An aspartate in a loop of the target, the DUF4479 domain-containing protein from Enterococcus faecium, places a negative charge beside the largely hydrophobic strands of the binding site. The binder is a nanobody, and both chains are numbered sequentially rather than by an antibody scheme. All structures and binding outcomes here are computed, and none has been measured.

Target sequence: MHKGSIFDKIRQENDRGGTEMIFAYNKEHVGDVLLVIVADDQGAENQVKRVGDVARVSLVEAPETVVAWNIFNASALLGDINGTGQVTLTDEQIEKANTAIK

Starting binder: QVQLQESGGGLVQAGGSLRLSCAGSGRTSSIEKMAWFRQAPGKEREFVSSIYLNFGITVYRDSVKGRFTIARDNAANAVYLQMNSLKPEDTAVYYCAALSFRDEERYWGQGTQVTVSS

In silico complex, binder last:
């Protein structure tokens, strides 16, 4: 297993045409914020736009490409998130997260 | 509100190593991601590596993968870039950047010169 190749793990979990995502969470150290990574940086500068409890991280270069999201107050949306660090969400939690970032 | 200071640049022979540091000061508690970029004379600034500070999730430009390592320093909101097996094409001014998702802010350091001689 190649350590540090997190995008390979996403592809494995989402092979059937779904959006590849990595979920990271640490309520004790970071707060009730879910980090959702959907792409690598692709070698470009990032920018951030926040609307309510959702922050969208995207590439500055056109066309704009999203690379990550933060979902603040994540447990209110998703319920308790099990684990710390890189976490696995239930199918229901994933659907709620996808709806919040659309 | 956040100031970034790079250090550790210098002159090194090809095959050598350097370690760059970036220390943040000011209101650093909101910084979620830090990155290194570089710019050689006459070229556009390019991404080198980034880290999501609180999770240790790292991204690397393909040309530095396996040679460079970004990591969080335990002291304050600081990161370093360990650069091994340096090549002349790594010669550039290296810039530290920080990103606050919560505050929608992006910060840059002043840069540090890295020169790799053949």
């Amino acid at each position: 297993m190649h350590k540090g190749s997190i995008f390979d793990k996403i592809r494995q979990e989402n092979d059937r045409g779904g959006t590849e995502m990595i979920f990271a969470y640490n309520k004790e150290h970071v707060g009730d914020v879910l980090l959702v990574i959907v792409a690598d940086d692709q070698g470009a500068e990032n920018q951030v736009k926040r609307v309510g409890d959702v922050a969208r991280v995207s590439l500055v270069e056109a066309p704009e490409t999203v690379v990550a999201w933060n979902i603040f107050n994540a447990s209110a949306l998703l319920g308790d998130i099990n684990g710390t660090g890189q976490v696995t969400l239930t199918d229901e939690q994933i659907e709620k997260a996808n709806t919040a970032i659309k | 509100q956040v100031q970034l200071q790079e250090s550790g640049g210098g002159l090194v022979q090809a095959g050598g190593s350097l370690r760059l540091s970036c220390a943040g000061s000011g209101r650093t508690s909101s910084i979620e991601k830090m990155a290194w970029f570089r710019q050689a004379p006459g070229k556009e600034r390019e991404f080198v590596s980034s880290i999501y500070l609180n999770f240790g999730i790292t991204v690397y430009r393909d040309s530095v993968k396996g040679r460079f390592t970004i990591a969080r320093d335990n002291a304050a909101n600081a990161v370093y870039l360990q650069m091994n097996s340096l090549k002349p094409e790594d010669t550039a001014v290296y810039y530290c950047a920080a990103l606050s998702f919560r505050d929608e802010e992006r910060y840059w350091g002043q840069g540090t010169q890295v020169t790799v001689s053949s």

In the starting model that aspartate, target D41, forms a salt bridge with binder K33 in CDR1. In CDR2, binder Y52, F55 and I57 cover a patch that includes target A24, V30, L35 and I37. In CDR3, binder F101 rests on target V48, V57 and N70, and binder R106 pairs with target E45.

## Variant 1: F101W

Introducing F101W into the binder leaves its predicted affinity about the same. The larger CDR3 ring meets the same target residues, V48, V57 and N70, while binder framework residues F37 and R45 lose their contacts around target E45. The starting binder remains the best design so far.

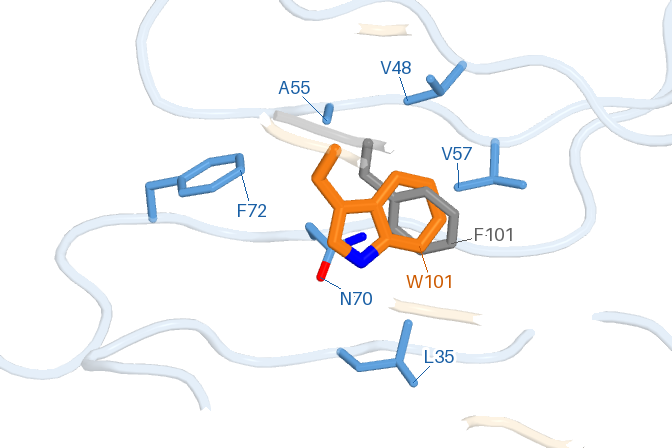
F101W near target V48, V57 and N70, with the old side chain in gray, the new one in orange and target residues in blue. These views use one predicted model apiece and draw its polar contacts as dashes; some don't hold up in repeat predictions, and the text doesn't count them.

## Variant 2: E32M and Y52E

Against the starting binder, E32M with Y52E is predicted to lose heavily on binding. Binder E32 in CDR1 only grazes target N70, whereas binder Y52 lies against target L35, I37 and A68. The variant cannot be placed reliably on the target. A carboxylate facing that nonpolar patch is a plausible cause, but neither mutation is tested alone, and both are dropped.

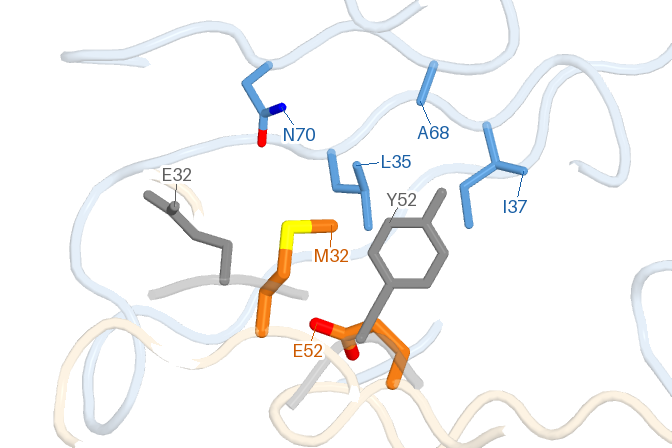
Y52E and E32M with target L35, I37, A68 and N70.

## Variant 3: F55Y and F101W

With F55Y and F101W, modelled binding is enhanced. Binder Y55 keeps the phenylalanine's contacts with target A24, Y25, V30 and L35 and adds N26 and G85. The pose shifts: binder W101 now lies on target F72, binder N54 gains a backbone hydrogen bond to target N26, and binder K33 loses its hydrogen bond to target N46.

Since F101W alone is neutral, the gain points to F55Y, at least alongside W101. Its hydroxyl may suit the polar rim of this hydrophobic patch. Both mutations are carried forward in the new best design so far.

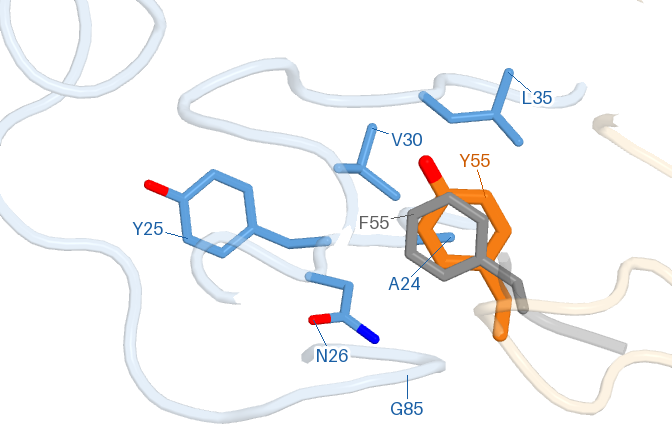
F55Y among target A24, Y25, N26, V30, L35 and G85.

## Variant 4: Y55L

The Y55L variant loses much of its predicted affinity. The tyrosine's contacts, spanning target A24, Y25, N26, V30, L35 and G85, give way to an uncertain placement of the binder. Leucine is nonpolar but shorter and branched, which suggests that hydrophobicity cannot substitute for a flat ring here. Binder Y55 stays.

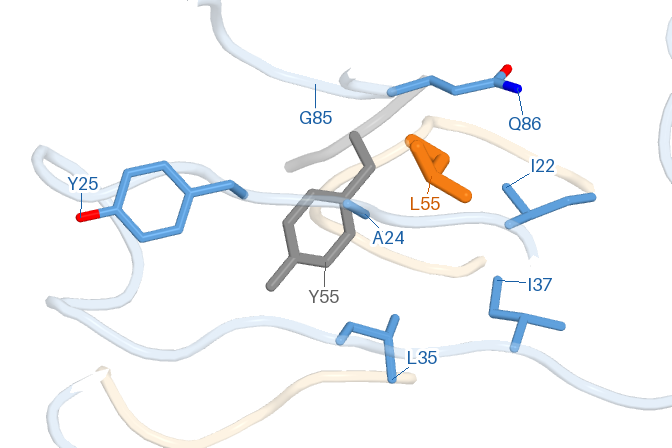
Y55L with target I22, A24, Y25, L35, I37 and G85.

## Variant 5: Y55W and L99V

Here Y55W and L99V sharply lower computed binding. Before mutation, binder Y55 is well seated between target V30, L35 and G85, while binder L99 in CDR3 just brushes target N46. Afterwards, no dependable complex emerges. Tryptophan may be too bulky for the tyrosine's place, although L99V could contribute, and neither is kept.

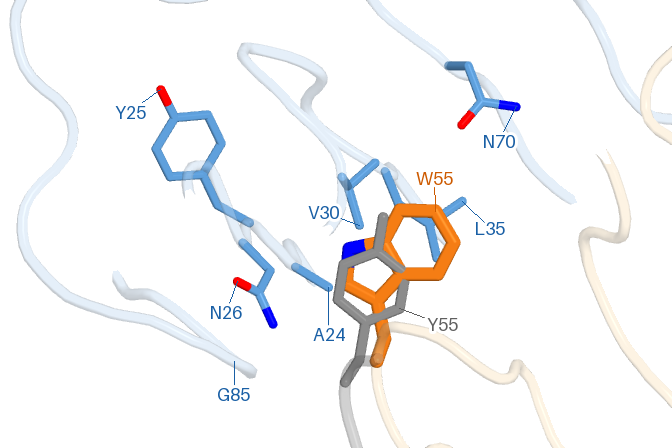
Y55W with target A24, Y25, N26, V30, L35 and G85.

## Variant 6: W101Y and R106K

The predicted consequence of W101Y and R106K for complex formation is a loss. Binder position 101 gives up target F72 for a glancing contact with target V48. Binder R106 hydrogen bonds to the backbone of target G43 and A44, but the lysine only skims target E45. Either CDR3 change could explain the loss, and both are discarded.

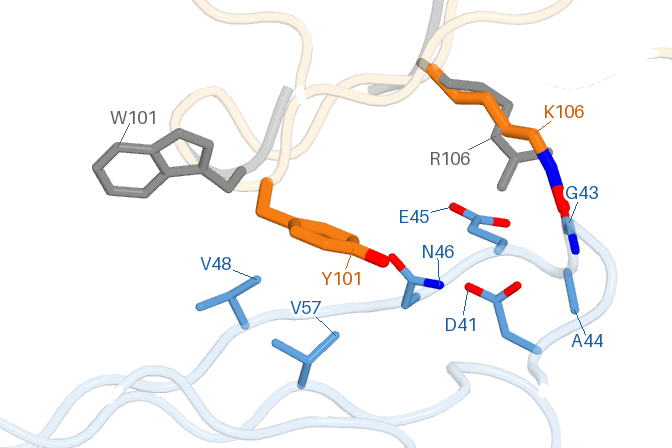
W101Y and R106K with target G43, A44, E45, N46 and V48.

## Variant 7: Y55R and R106I

Introducing Y55R and R106I greatly lowers the binder's expected affinity. The model finds no settled orientation, so new contacts cannot be read. Arginine replaces the ring against target V30 and L35 with a flexible, charged chain, and an isoleucine side chain cannot hydrogen bond to target G43 and A44. Both may be costly, and neither is retained.

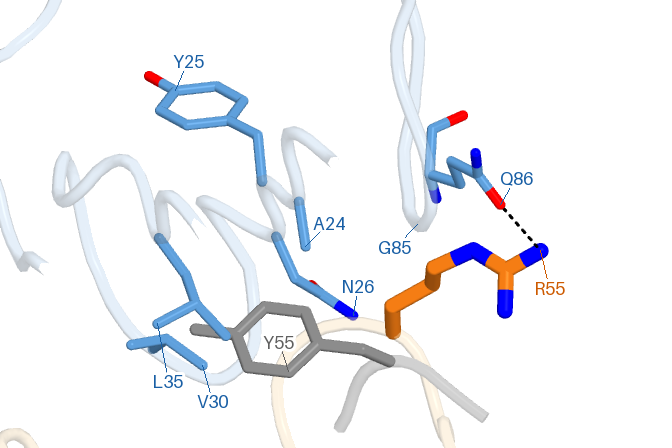
Y55R with target A24, Y25, V30, L35, G85 and Q86.

## Variant 8: K33Y and L99D

Against the best design so far, K33Y with L99D loses on predicted binding. The salt bridge from binder K33 to target D41 becomes a hydrogen bond from tyrosine, and binder D99, like the leucine, hardly reaches target N46. Binder W101 moves from target F72 to N46 and V57. Removing a positive charge and adding a negative one probably suits this acidic loop poorly, though the two effects are not separated. The pair is dropped.

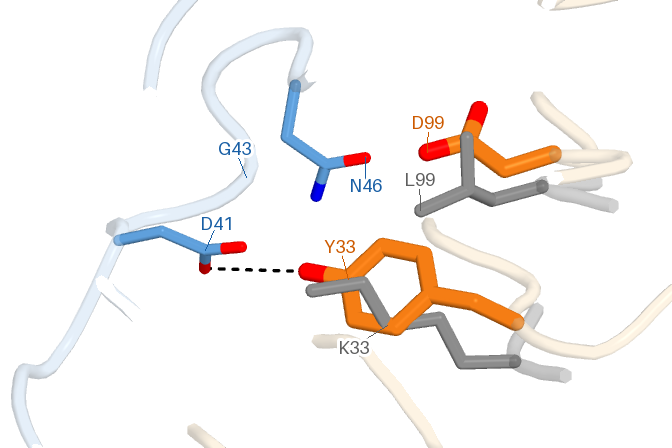
K33Y and L99D beside target D41, G43 and N46.

## Variant 9: K33G and Y55F

With K33G and Y55F, modelled binding is greatly diminished. The binder gives up both its salt bridge to target D41 and the tyrosine hydroxyl, and its position becomes uncertain. Variant 1 differs from this one only in having K33 and does adopt a defined pose, which implicates K33G, perhaps through lost charge or a more flexible CDR1. Neither mutation is kept.

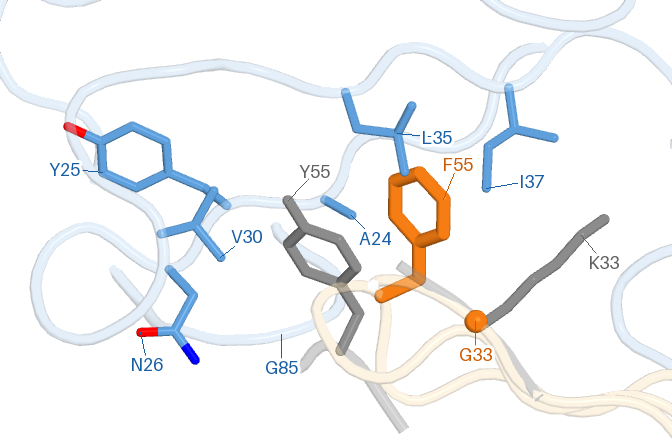
The Y55F and K33G variant laid onto the earlier design's pose, with target A24, Y25, N26, V30 and L35.

## Variant 10: R106K

The R106K variant loses predicted affinity. Lysine exchanges the arginine's hydrogen bonds to the backbone of target G43 and A44 for a salt bridge with target E45 and a hydrogen bond to the backbone of N46. Binder K33 and W101 also gain contacts, so contacts alone do not explain the loss. Arginine's broad guanidinium group may fit the loop better, and it stays. This mutation could also account for the loss in variant 6.

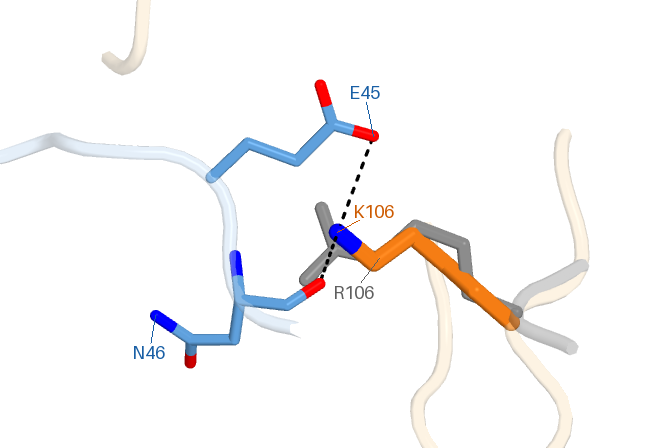
R106K near target E45 and N46, with the old binder laid onto the new pose.

## Variant 11: R106L

Here R106L lowers computed binding. Leucine leans on target E45 but makes no hydrogen bonds to the loop, and binder F37 leaves target G43. New contacts elsewhere, including those of binder K33 and L99 with target N46, apparently do not compensate. As with lysine, the lost bonds to target G43 and A44 are a likely cost, and binder R106 is retained.

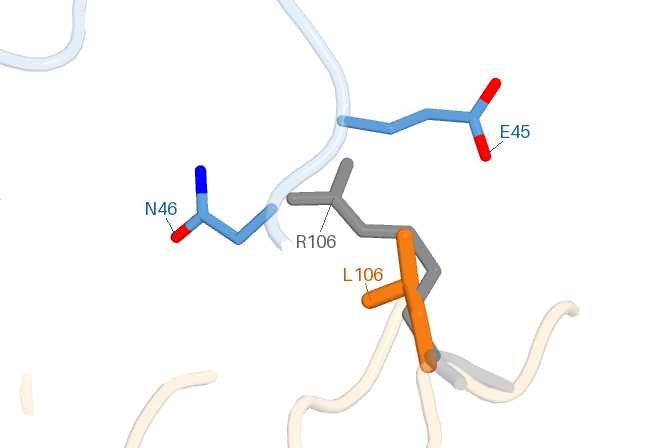
R106L near target E45 and N46, with the previous binder superposed on the new pose.

## Variant 12: Y55R and E104D

For Y55R with E104D, the predicted effect on complex formation is a large loss. Binder E104 in CDR3 has no consistent target partner beforehand, whereas binder Y55 is closely engaged around target V30 and L35. The variant yields no trustworthy arrangement. Variant 7 shares both Y55R and this outcome, making the arginine the likelier cause, though it is not isolated. Both mutations are set aside.

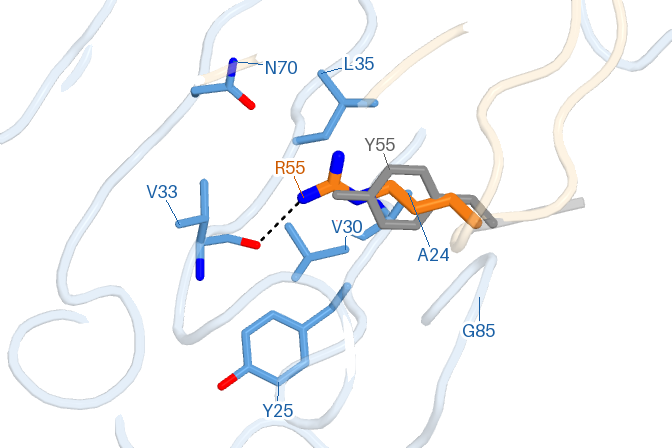
Y55R with target A24, Y25, V30, V33, L35 and G85.

## Variant 13: N54L and L99N

Introducing N54L and L99N lowers the binder's predicted affinity. In CDR2, binder L54 keeps the backbone hydrogen bond to target N26 and the contact with V30, and also reaches target H29. Binder N99 loses the leucine's faint touch on target N46. These small changes do not readily explain the result, and the pair is not adopted.

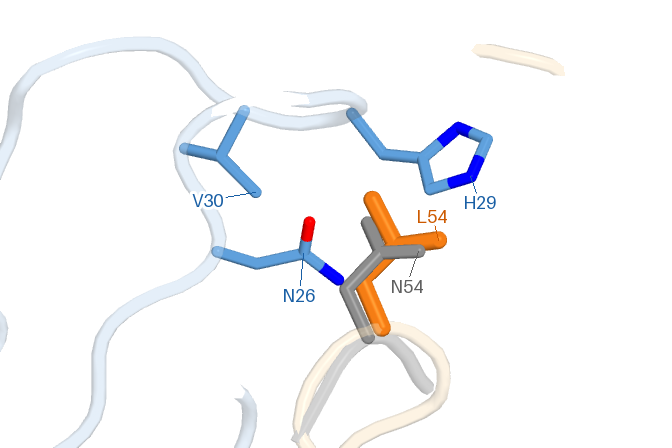
N54L beside target N26, H29 and V30.

## Variant 14: N54H and L99A

Against the best design so far, N54H with L99A roughly ties on predicted binding. Binder H54 retains target N26 and V30 and adds H29, while binder A99 falls out of contact. The pattern matches variant 13, so it does not reveal why the outcomes differ. A polar residue may be preferred at binder position 54, or a nonpolar one at 99. The best design so far is unchanged.

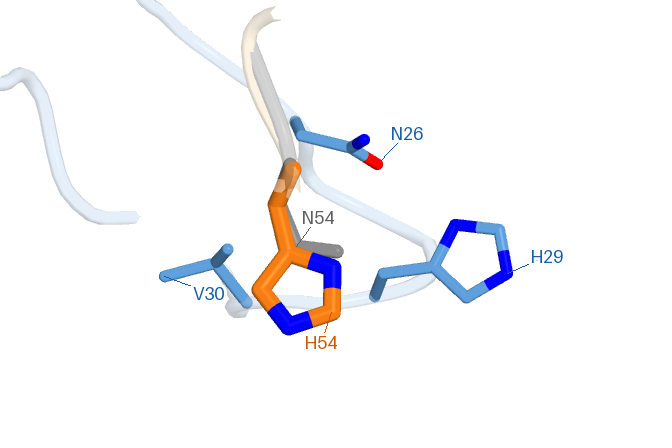
N54H beside target N26, H29 and V30.

## Variant 15: E104Q

With E104Q, modelled binding is enhanced. The glutamate has no stable contact, the glutamine only grazes target Q47 and V48, and binder W101 leaves target F72, so packing offers little explanation. Removing a negative charge may ease repulsion from the acidic loop bearing target D40, D41 and E45. E104Q joins F55Y and F101W in the best design so far.

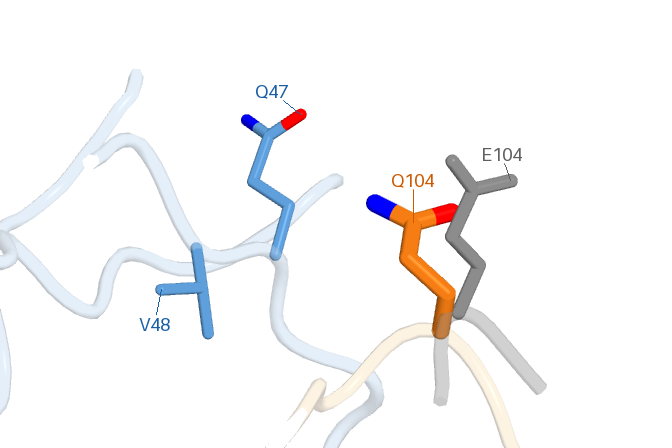
E104Q next to target Q47 and V48.

## Variant 16: Y55Q

The Y55Q variant suffers a large loss of predicted affinity. Without the ring that spans target A24, Y25, V30 and L35, the binder has no well-defined placement. Glutamine offers polarity and leucine offers hydrophobicity, yet each fares badly as a single mutation, which suggests that aromatic shape matters. Binder Y55 is kept.

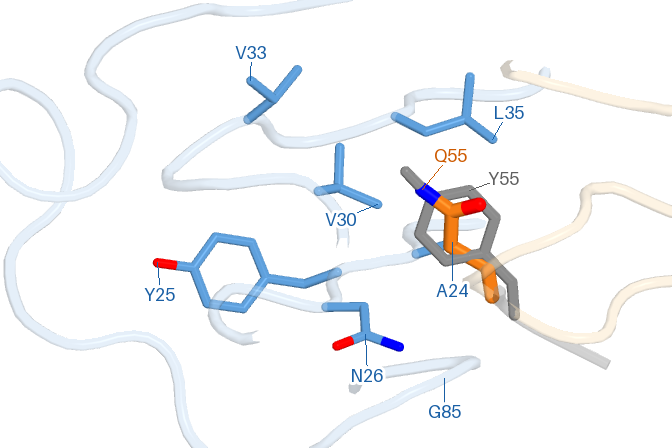
Y55Q with target A24, Y25, N26, V30, L35 and G85.

## Variant 17: E32D and V59F

Here E32D and V59F greatly raise computed binding. In CDR2, binder V59 touches target F7, whereas the phenylalanine lies against target I22 and D40. Binder D32 loses the glutamate's marginal contact with target L35. The pose shifts, bringing binder I57 onto target I22, binder L99 onto target N46 and binder W101 onto target L35, while binder R106 releases target A44.

The larger ring plausibly extends the hydrophobic face of CDR2, but its effect cannot be separated from that of E32D. Both mutations are carried forward.

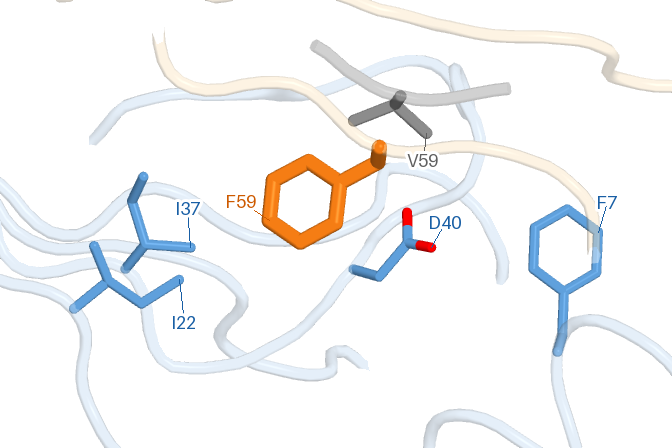
V59F with target F7, I22, I37 and D40.

## The final design and what the target favors

Variant 17 is the best design overall, carrying E32D, F55Y, V59F, F101W and E104Q. It is predicted to bind far better than the starting binder, and its interface is modelled with confidence.

Final binder: QVQLQESGGGLVQAGGSLRLSCAGSGRTSSIDKMAWFRQAPGKEREFVSSIYLNYGITFYRDSVKGRFTIARDNAANAVYLQMNSLKPEDTAVYYCAALSWRDQERYWGQGTQVTVSS

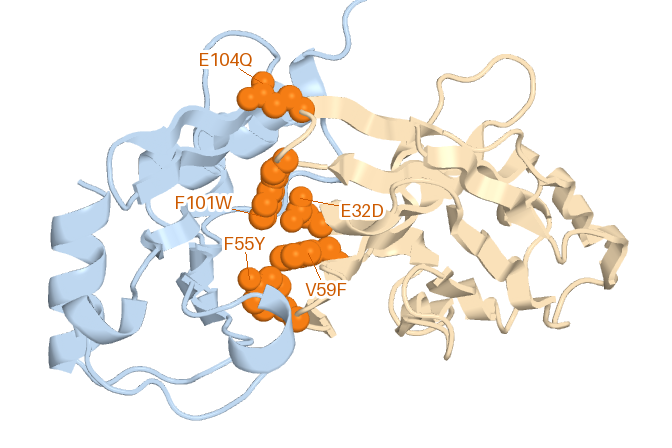
The whole final complex, with the target in pale blue, the binder in pale orange and side chains that differ from the start as orange spheres.

The predictions favor an aromatic, hydrophobic CDR2 over the target's strands. Binder position 55 does best as tyrosine, against target A24, Y25, N26, V30 and L35, with phenylalanine a workable second. Leucine and glutamine are strongly disfavored there, as is every variant containing arginine or tryptophan at that position. Binder Y52, I57 and F59 continue this surface over target L35, I37 and I22, although the support for F59 comes paired with D32.

At the acidic loop, the models favor binder K33 for its salt bridge to target D41, and binder R106, in preference to lysine or leucine, for hydrogen bonding to the backbone at target G43. Neutral glutamine is preferred to glutamate at binder position 104, and in the final model it bonds to the backbone of target V48. Binder W101 covers target L35, V48 and V57, though phenylalanine does about as well in the starting design. Overall, the predictions argue against removing the CDR2 rings, giving up K33 or R106, or placing negative charge opposite the hydrophobic patch or the acidic loop.